# Fitting a nanobody to a KaiB domain-containing protein

How can one binder satisfy charged side chains, nonpolar patches and exposed backbone at once? This site on a KaiB domain-containing protein presents all three, where a helix lies beside a strand. Burying nonpolar surface is generally favorable, but polar groups taken out of water need new partners.

Target sequence: MSKYLLKLYVTGQSPRSHRAIANLKRICESTALPDYTIEIIDVLERPQVAELERILATPTLIKELPQPIRRIIGDLSDVEQVLLGLDLKPLDDSQSPSG

Starting nanobody: EVQLVESGGGLVQAGGSLRLSCAASGFTVSDYDMGWYRQAPGKQRVVVASILRRGWKIYSNSVKGRFTISRDNAKNTVYLQMNSLKPEDTAVYYCAKEVPLPDYPSPGDLNYWGQGTQVTVSS

Here is the predicted structure of the unmutated complex.
């Protein structure tokens, strides 16, 4: 069965990193899909992982599963653009993603 | 009044397991994002795991595959199952009721925190 896997790459414990994590939570709550497991990677702690994945900028959010692999660079502030870029369906049966 | 009471910490050998509990009162845990954070001496308090109100689970890469966050809505309690513990997991662990405000520069500043429970992993 398909497992959903998201990875968020950040740099350190900066305000930008914290905003990206908060925005990721908003995005997860705005999708109609079942719950996922998400991994946060700090590139200062894991620089070899970031190099192997060719992370050129942070924050970067990658949907690794299910295929196809999708990535979004930036602070993830535009929920609709992120959902479209990751090919994720907005939640619209019980509440609007915009609030 | 919002209260969070952590328990289950202690001293454990490397490779061992602990289960932390966070009993919540004054709110319903399933209505909010909840998290476990940890703080080692001289370091910043950092996220370990979060469980979002819709069920999404978020883990720091350092604990992925070893720690599991969960909640029991009937007991209004959030858990952190910690397996394969390492000395670097030594820290005070805090439960948090997360209050994310989009566009706020420091979203964690609005969290409600418990008093913390010490976890010490000996080599």
């Amino acid at each position: 069965m398909s497992k959903y896997l998201l990875k968020l790459y950040v740099t350190g414990q900066s305000p930008r990193s914290h905003r990206a994590i908060a925005n990721l939570k908003r995005i997860c709550e705005s999708t109609a899909l079942p719950d996922y497991t998400i991994e946060i990677i700090d590139v200062l702690e894991r620089p070899q992982v970031a190099e192997l994945e060719r992370i050129l900028a942070t924050p970067t959010l990658i949907k690794e599963l299910p295929q196809p692999i999708r990535r979004i660079i930036g602070d993830l502030s535009d929920v609709e653009q992120v959902l479209l870029g990751l090919d994720l369906k907005p939640l619209d049966d019980s509440q609007s993603p915009s609030g | 009044e919002v209260q969070l009471v952590e328990s289950g910490g202690g001293l454990v050998q490397a490779g061992g397991s602990l289960r932390l509990s966070c009993a919540a009162s004054g709110f319903t845990v399933s209505d909010y994002d909840m998290g476990w954070y940890r703080q080692a001496p001289g370091k910043q308090r950092v996220v370990v795991a979060s469980i979002l109100r819709r069920g999404w689970k978020i883990y720091s890469n350092s604990v992925k595959g070893r720690f599991t966050i969960s909640r029991d809505n009937a007991k209004n309690t959030v858990y952190l199952q910690m397996n394969s513990l390492k000395p670097e997991d030594t820290a005070v662990y805090y439960c948090a009721k997360e209050v994310p405000l989009p566009d706020y520069p420091s979203p964690g500043d609005l969290n409600y925190w418990g008093q913390g429970t010490q976890v010490t992993v000996s080599s």

All structures and binding effects described here are computed predictions, not laboratory measurements. Numbering runs sequentially along each chain and follows no antibody scheme. Each candidate makes substitutions in the baseline, the best nanobody so far, which stays in place unless a candidate beats it.

## 1. R53K/N111D

Binder Arg53, in CDR2, rests against target Glu29 and forms a salt bridge with it; Asn111, in CDR3, has no consistent contact. Would you agree that R53K/N111D makes a better binder?

No, predicted binding is far worse, and no reliable pose emerges. Lysine keeps the charge but may not reproduce arginine's hydrogen-bonding geometry. The added aspartate could also be responsible.

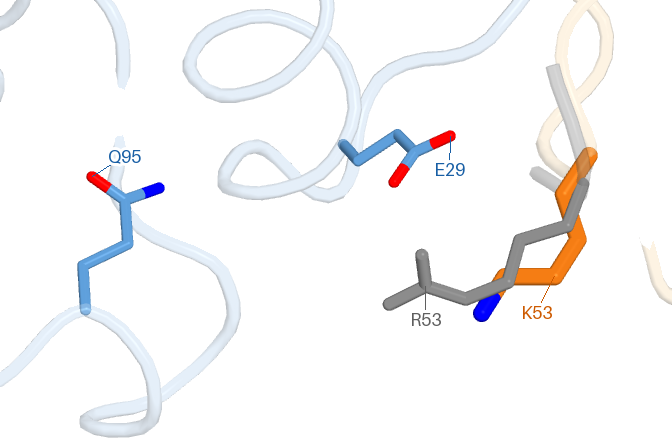
R53K is shown with target Glu29 and Gln95, with the old side chain gray, the new one orange and target residues blue. In every panel, a dashed line is a polar contact in that particular model; a bond that most other predictions lack is treated as absent in the text.

## 2. L52Q

In CDR2, binder Leu52 lies against Lys25, Cys28 and Glu29 of the target helix. Does L52Q change the nanobody's hold?

Not appreciably, according to the prediction. Gln52 only grazes target Lys25, and some neighboring contacts disappear, but binder Arg54 gains a salt bridge and a hydrogen bond to target Glu29. These adjustments may offset the lost packing.

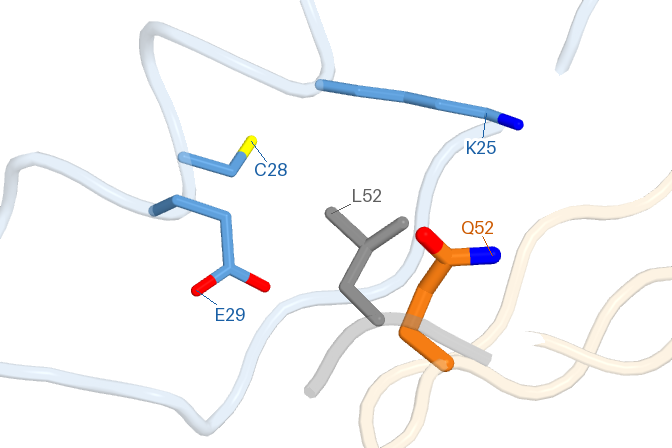
L52Q is shown with target Lys25, Cys28 and Glu29.

## 3. I58Q

Binder Ile58, in CDR2, touches both the target helix at Lys25 and its strand at Ile38 and Ile40. Would I58Q improve on the baseline?

No, it is a large predicted setback, leaving the binding position uncertain. Glutamine probably puts a polar amide among hydrocarbon groups that cannot replace its hydrogen bonds to water.

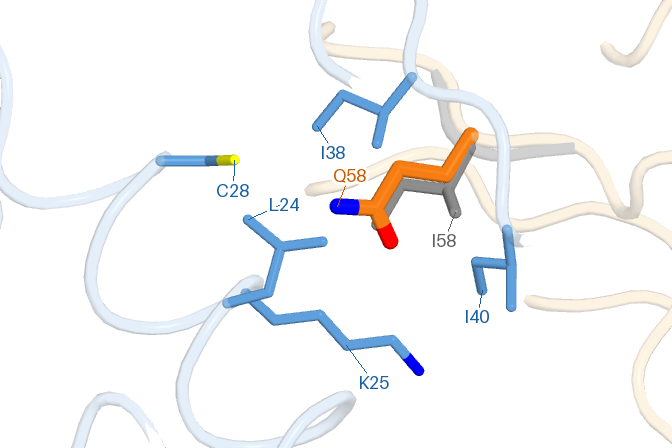
I58Q is laid onto the baseline pose beside target Lys25, Ile38 and Ile40.

## 4. R54N

Binder Arg54, in CDR2, leans on target Glu29 and Leu91. Is R54N likely to gain or lose affinity?

It is expected to lose affinity. Asn54 gives up that packing and hydrogen-bonds to the backbone of target Cys28, while binder Trp56 loses its own bond there. A long, positive side chain may better suit the nearby glutamate.

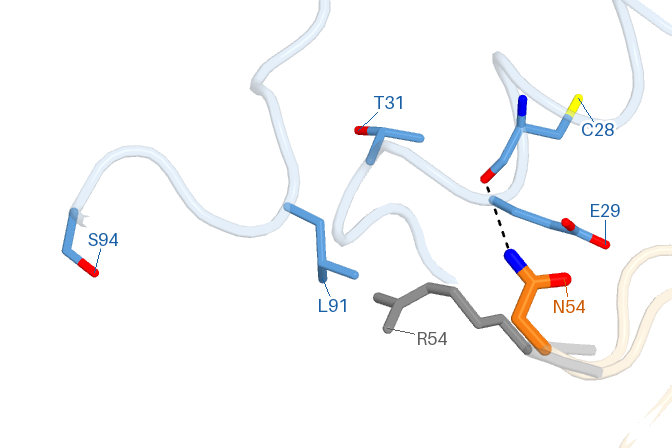
R54N is shown with target Cys28, Glu29 and Leu91.

## 5. L52R/K57G

Binder Leu52 meets target Lys25, Cys28 and Glu29, while Lys57, also in CDR2, pairs its backbone with those of target Tyr36 and Ile38. Suppose someone claims L52R/K57G binds better: do you agree?

The prediction disagrees: binding is far worse, with no dependable pose. Arginine could be repelled by target Lys25, and flexible glycine could loosen the paired strand. Their effects cannot be separated here.

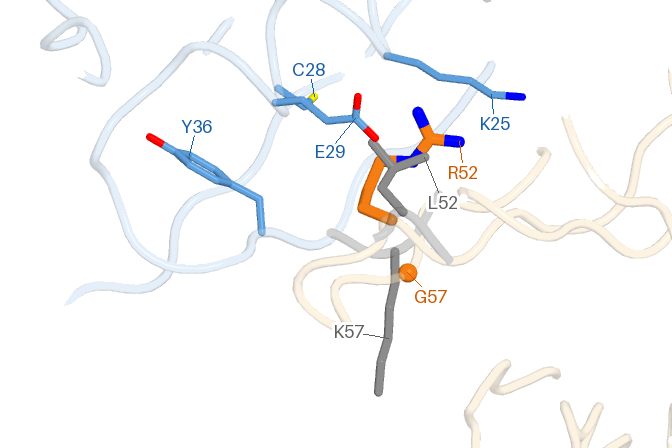
L52R/K57G is laid onto the baseline pose beside target Lys25, Cys28, Glu29 and Tyr36.

## 6. W56S

Binder Trp56, in CDR2, spreads across target Leu6, Cys28, Thr31, Asp35, Tyr36 and Ile38, and hydrogen-bonds to the Cys28 backbone. Does W56S hold the target any differently?

Yes, it is predicted to hold better and becomes the baseline. Ser56 touches target Tyr36 and hydrogen-bonds to the backbone there and at Pro34, while binder Arg54 gains a bond to the target's Glu29 backbone. A small hydroxyl side chain may fit this loop more comfortably than a bulky ring, despite touching less of it.

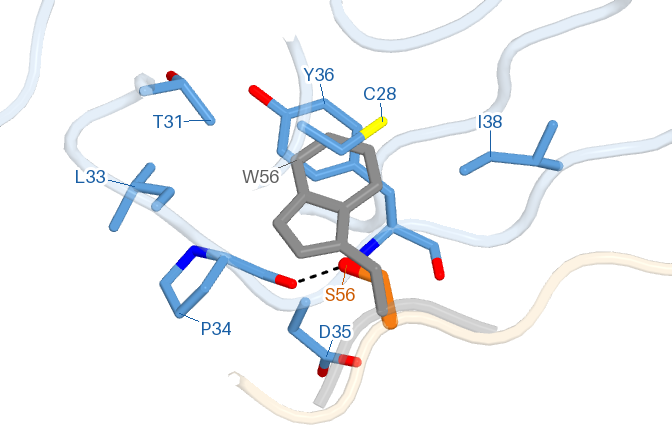
W56S is shown with target Cys28, Pro34, Asp35 and Tyr36.

## 7. P105E

Binder Pro105, in CDR3, has no lasting target contact in this baseline. Would P105E be an improvement?

No, it is modelled as a lateral move. Glu105 finds no steady partner either, which may explain why the new charge matters so little.

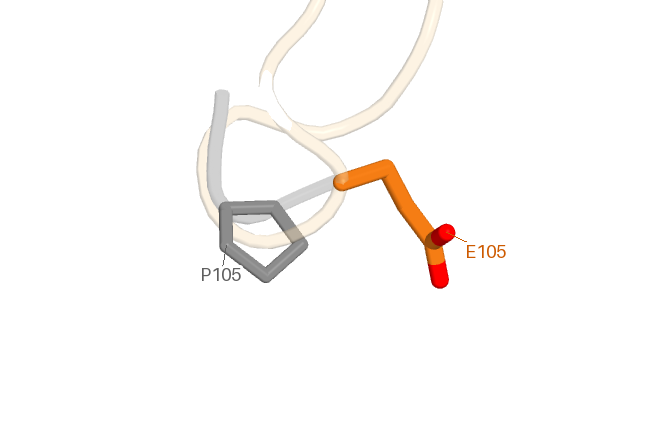
P105E is shown with no target residue close enough to draw.

## 8. K57L/G108D

Binder Lys57 makes backbone hydrogen bonds with target Tyr36 and Ile38; Gly108, in CDR3, has no regular partner. Should K57L/G108D gain or lose affinity?

It is predicted to gain, and both substitutions join the baseline. Leu57 keeps the same backbone bonds and Asp108 remains unengaged, so the contacts do not explain the improvement. Leucine might steady the strand, but neither substitution is tested alone.

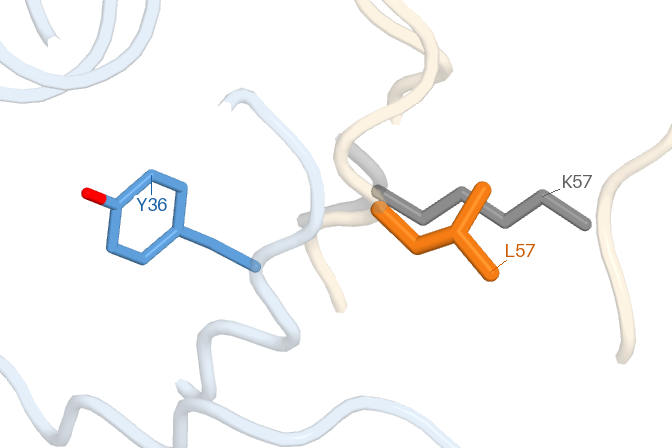
K57L is shown with target Tyr36.

## 9. L52W/S56F

Binder Leu52 now touches target Lys25 and Glu29, while Ser56 bonds to the target backbone at Pro34 and Tyr36. Is it fair to call L52W/S56F a better binder?

No, computed binding is far worse. Trp52 reaches target Leu24, Lys25, Cys28 and Ile38, and Phe56 meets target Cys28 and Tyr36. However, serine's hydrogen bonds vanish, binder Leu57 loses its bond to target Tyr36, and binder Ile58 leaves target Lys25. The rings may wedge the surfaces out of alignment.

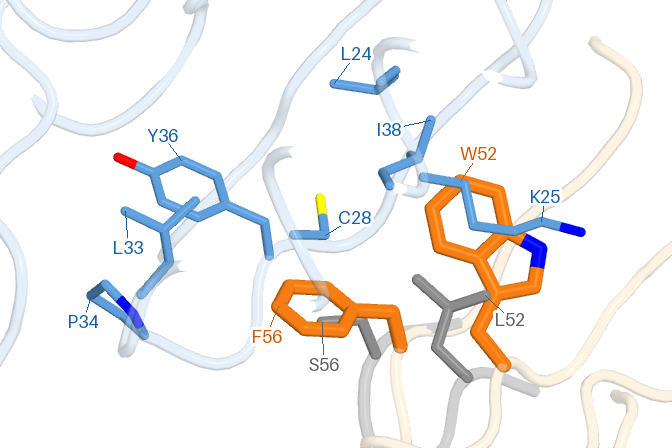
L52W/S56F is shown with target Leu24, Lys25, Cys28, Tyr36 and Ile38.

## 10. L101D/L110Y

Neither Leu101 nor Leu110, both in the binder's CDR3, contacts the target consistently. Does L101D/L110Y alter the hold?

Yes, the predicted hold improves, and both substitutions carry forward. Asp101 brushes target Ala22, Tyr110 brushes target Lys25, and binder Pro100 now settles against Ala22 as well. The pair may help CDR3 sit along the helix, though their separate contributions are unknown.

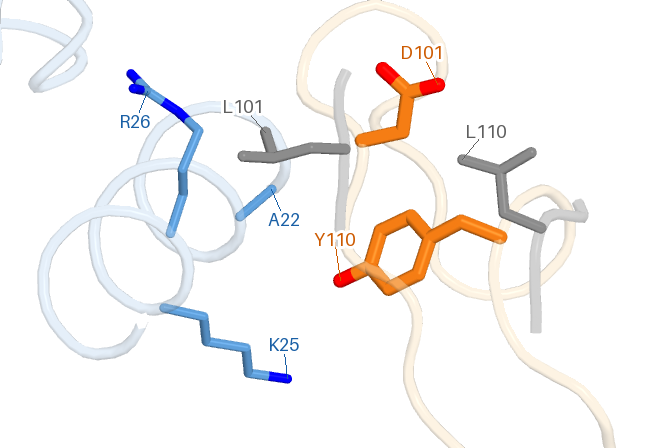
L101D/L110Y is shown with target Ala22, Lys25 and Arg26.

## 11. L52Q/E98D

Binder Leu52 rests on target Lys25 and Cys28, and Glu98, in CDR3, forms a salt bridge with that lysine. Would L52Q/E98D improve the design?

No, the prediction is a large setback, without a trustworthy pose. Because L52Q alone is tolerated on an earlier baseline, suspicion falls on E98D: aspartate may be too short to maintain the bridge. A combined effect remains possible.

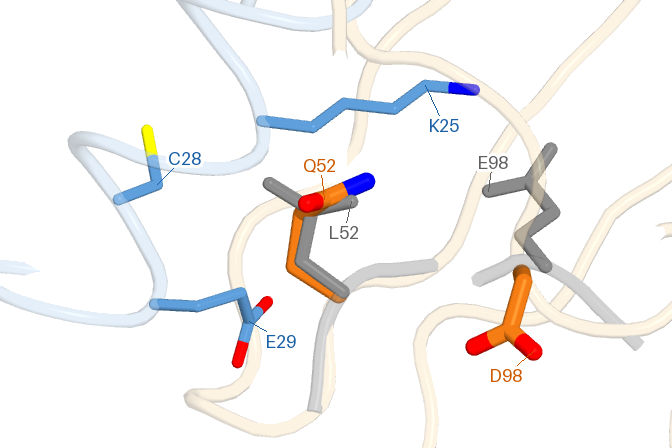
L52Q/E98D is laid onto the baseline pose beside target Lys25, Cys28 and Glu29.

## 12. R54S/D101I

Binder Arg54 lies against target Glu29, while binder Asp101 just reaches target Ala22. Which way, if any, should R54S/D101I move affinity?

Predicted affinity falls sharply. Ser54 only skims target Pro34, and Ile101 has no stable contact. Packing also disappears between binder Leu52, Asn61 and Pro100 and target Cys28, Glu39 and Ala22, respectively. Losing arginine plausibly contributes, as with R54N, but isoleucine may also disturb CDR3.

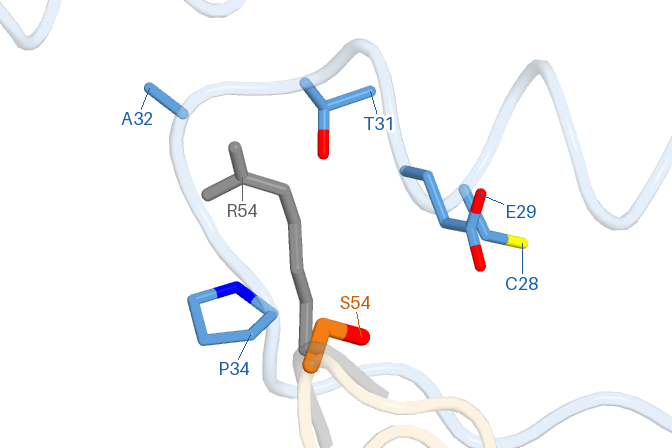
R54S is shown with target Cys28, Glu29 and Pro34.

## 13. R54T/G55Q

Binder Arg54 contacts target Glu29, and its CDR2 neighbor Gly55 lightly touches target Asp35. Would you accept the claim that R54T/G55Q binds better?

It is predicted to bind worse. Thr54 still meets target Glu29 and Gln55 still grazes target Asp35, so the contacts offer little explanation. The loss of arginine's charge or glycine's backbone freedom could matter.

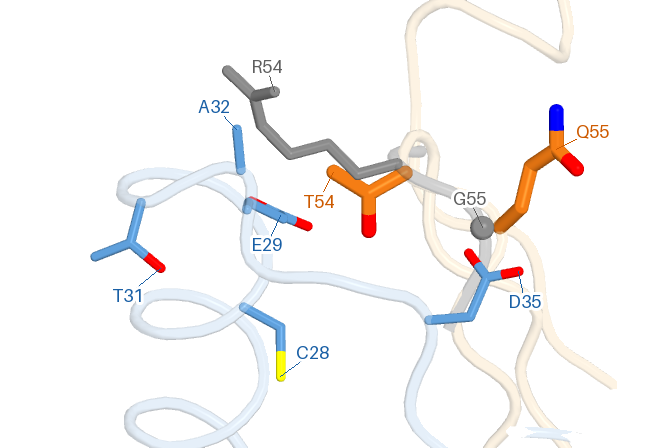
R54T/G55Q is shown with target Glu29 and Asp35.

## 14. G55M

Binder Gly55 makes only glancing contact with target Asp35. If G55M goes in alone, does the hold change?

Yes, the modelled hold weakens greatly. Met55 scarcely reaches target Pro34, although binder Arg54 and Ser56 gain hydrogen bonds to the target backbone at Thr31 and Pro34, respectively. Those gains do not explain the decline. Glycine may permit a turn that larger residues strain.

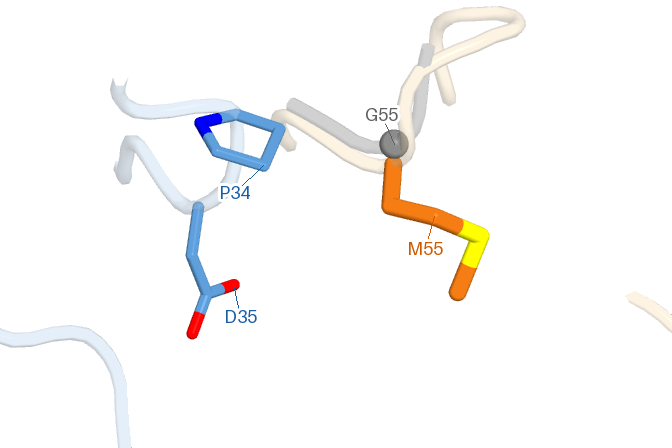
G55M is shown with target Pro34 and Asp35.

## 15. R54N/L57K

Binder Arg54 leans on target Glu29, and binder Leu57 pairs with the target backbone at Tyr36 and Ile38. Would R54N/L57K be a step forward?

No, it is a large predicted step back. Asn54 bonds to the backbone of target Cys28, while Lys57 loses the pairing and hardly touches target Ile38. Binder Ser56 also loses its bond to target Tyr36. The substitutions may jointly unseat CDR2, since lysine at 57 supports the pairing in earlier designs.

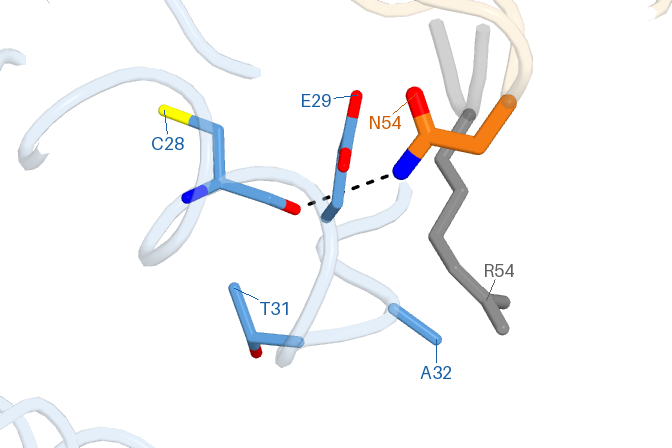
R54N is shown with target Cys28, Glu29, Thr31 and Ala32.

## 16. D101S

Binder Asp101 sits at the fringe of the interface, just touching target Ala22. Is D101S likely to gain or lose affinity?

Probably neither, as predicted affinity is about equal. Ser101 makes the same faint contact, suggesting that negative charge is unnecessary here. The baseline keeps aspartate.

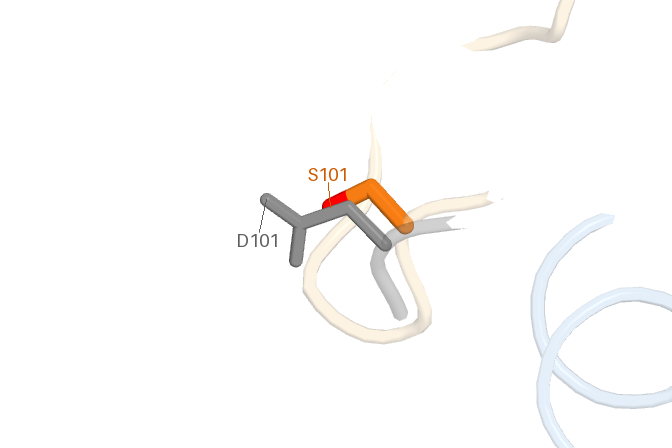
D101S is shown with no target residue near enough to draw.

## 17. S56Q/Y59F

Binder Ser56 touches target Tyr36 and bonds to its backbone; Tyr59, also in CDR2, pairs backbones with target Ile38 and Ile40. Do you agree that S56Q/Y59F beats the baseline?

No, it is expected to bind worse. Phe59 preserves the pairing, but Gln56 shifts onto target Asp35 and bonds to the target backbone at Leu33 and Pro34. Binder Asn61 also loses its packing against target Glu39. Glutamine may be too long for serine's niche, although the missing tyrosine hydroxyl could contribute.

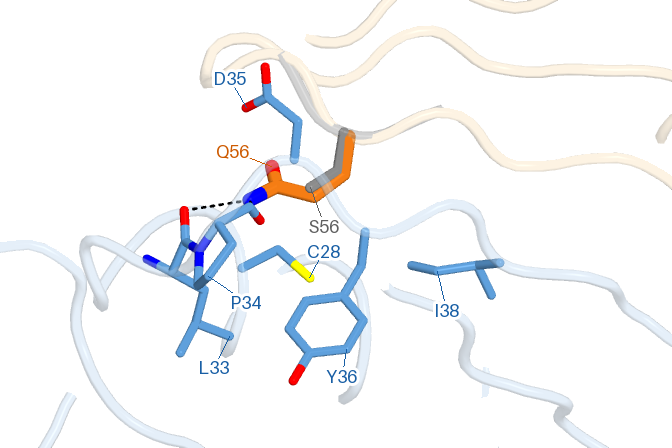
S56Q is shown with target Leu33, Pro34, Asp35 and Tyr36.

## What this target wants

The best design carries W56S/K57L/L101D/G108D/L110Y. It has a confidently modelled interface and is predicted to bind far better than the starting nanobody.

Final sequence: EVQLVESGGGLVQAGGSLRLSCAASGFTVSDYDMGWYRQAPGKQRVVVASILRRGSLIYSNSVKGRFTISRDNAKNTVYLQMNSLKPEDTAVYYCAKEVPDPDYPSPDDYNYWGQGTQVTVSS

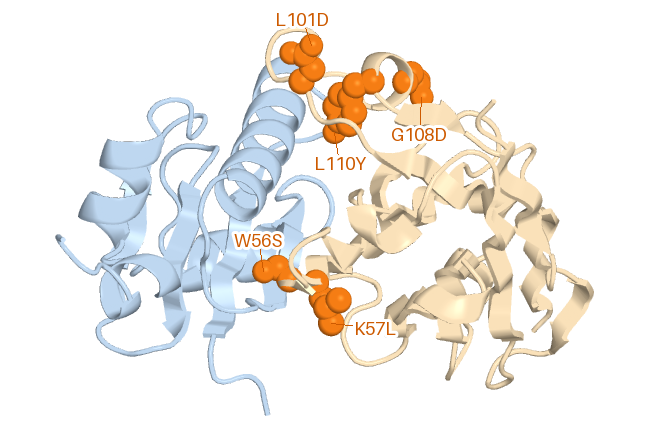
The final complex shows the target in pale blue and the binder in pale orange, with side chains that differ from the start as orange spheres.

The predictions favor backbone pairing between binder positions 57, 59 and 61 and target Tyr36, Ile38 and Ile40. Along this stretch, nonpolar Ile58 spans the target's helix and strand, and framework Asn61, never varied, hydrogen-bonds to target Glu39 and Arg46. The preceding binder turn fares best with glycine at 55 and a small hydrogen-bonding serine at 56.

Along the helix, they favor long, complementary charges: binder Arg53 and Arg54 beside target Glu29, and binder Glu98 beside target Lys25. Only Arg54 is tested alone. Binder position 52 accepts leucine or, on the starting baseline, glutamine, while 101 accepts aspartate or serine. CDR3 prolines supply further packing on the helix.

The changes to avoid, by these predictions, are a polar amide at 58, a shorter neutral residue at 54, replacement of Gly55 and bulk at 56. Arginine or tryptophan at 52 also looks risky, though each appears only alongside another substitution. Extra contacts seem of little value when they come at the expense of the backbone pairing or the turn that leads into it.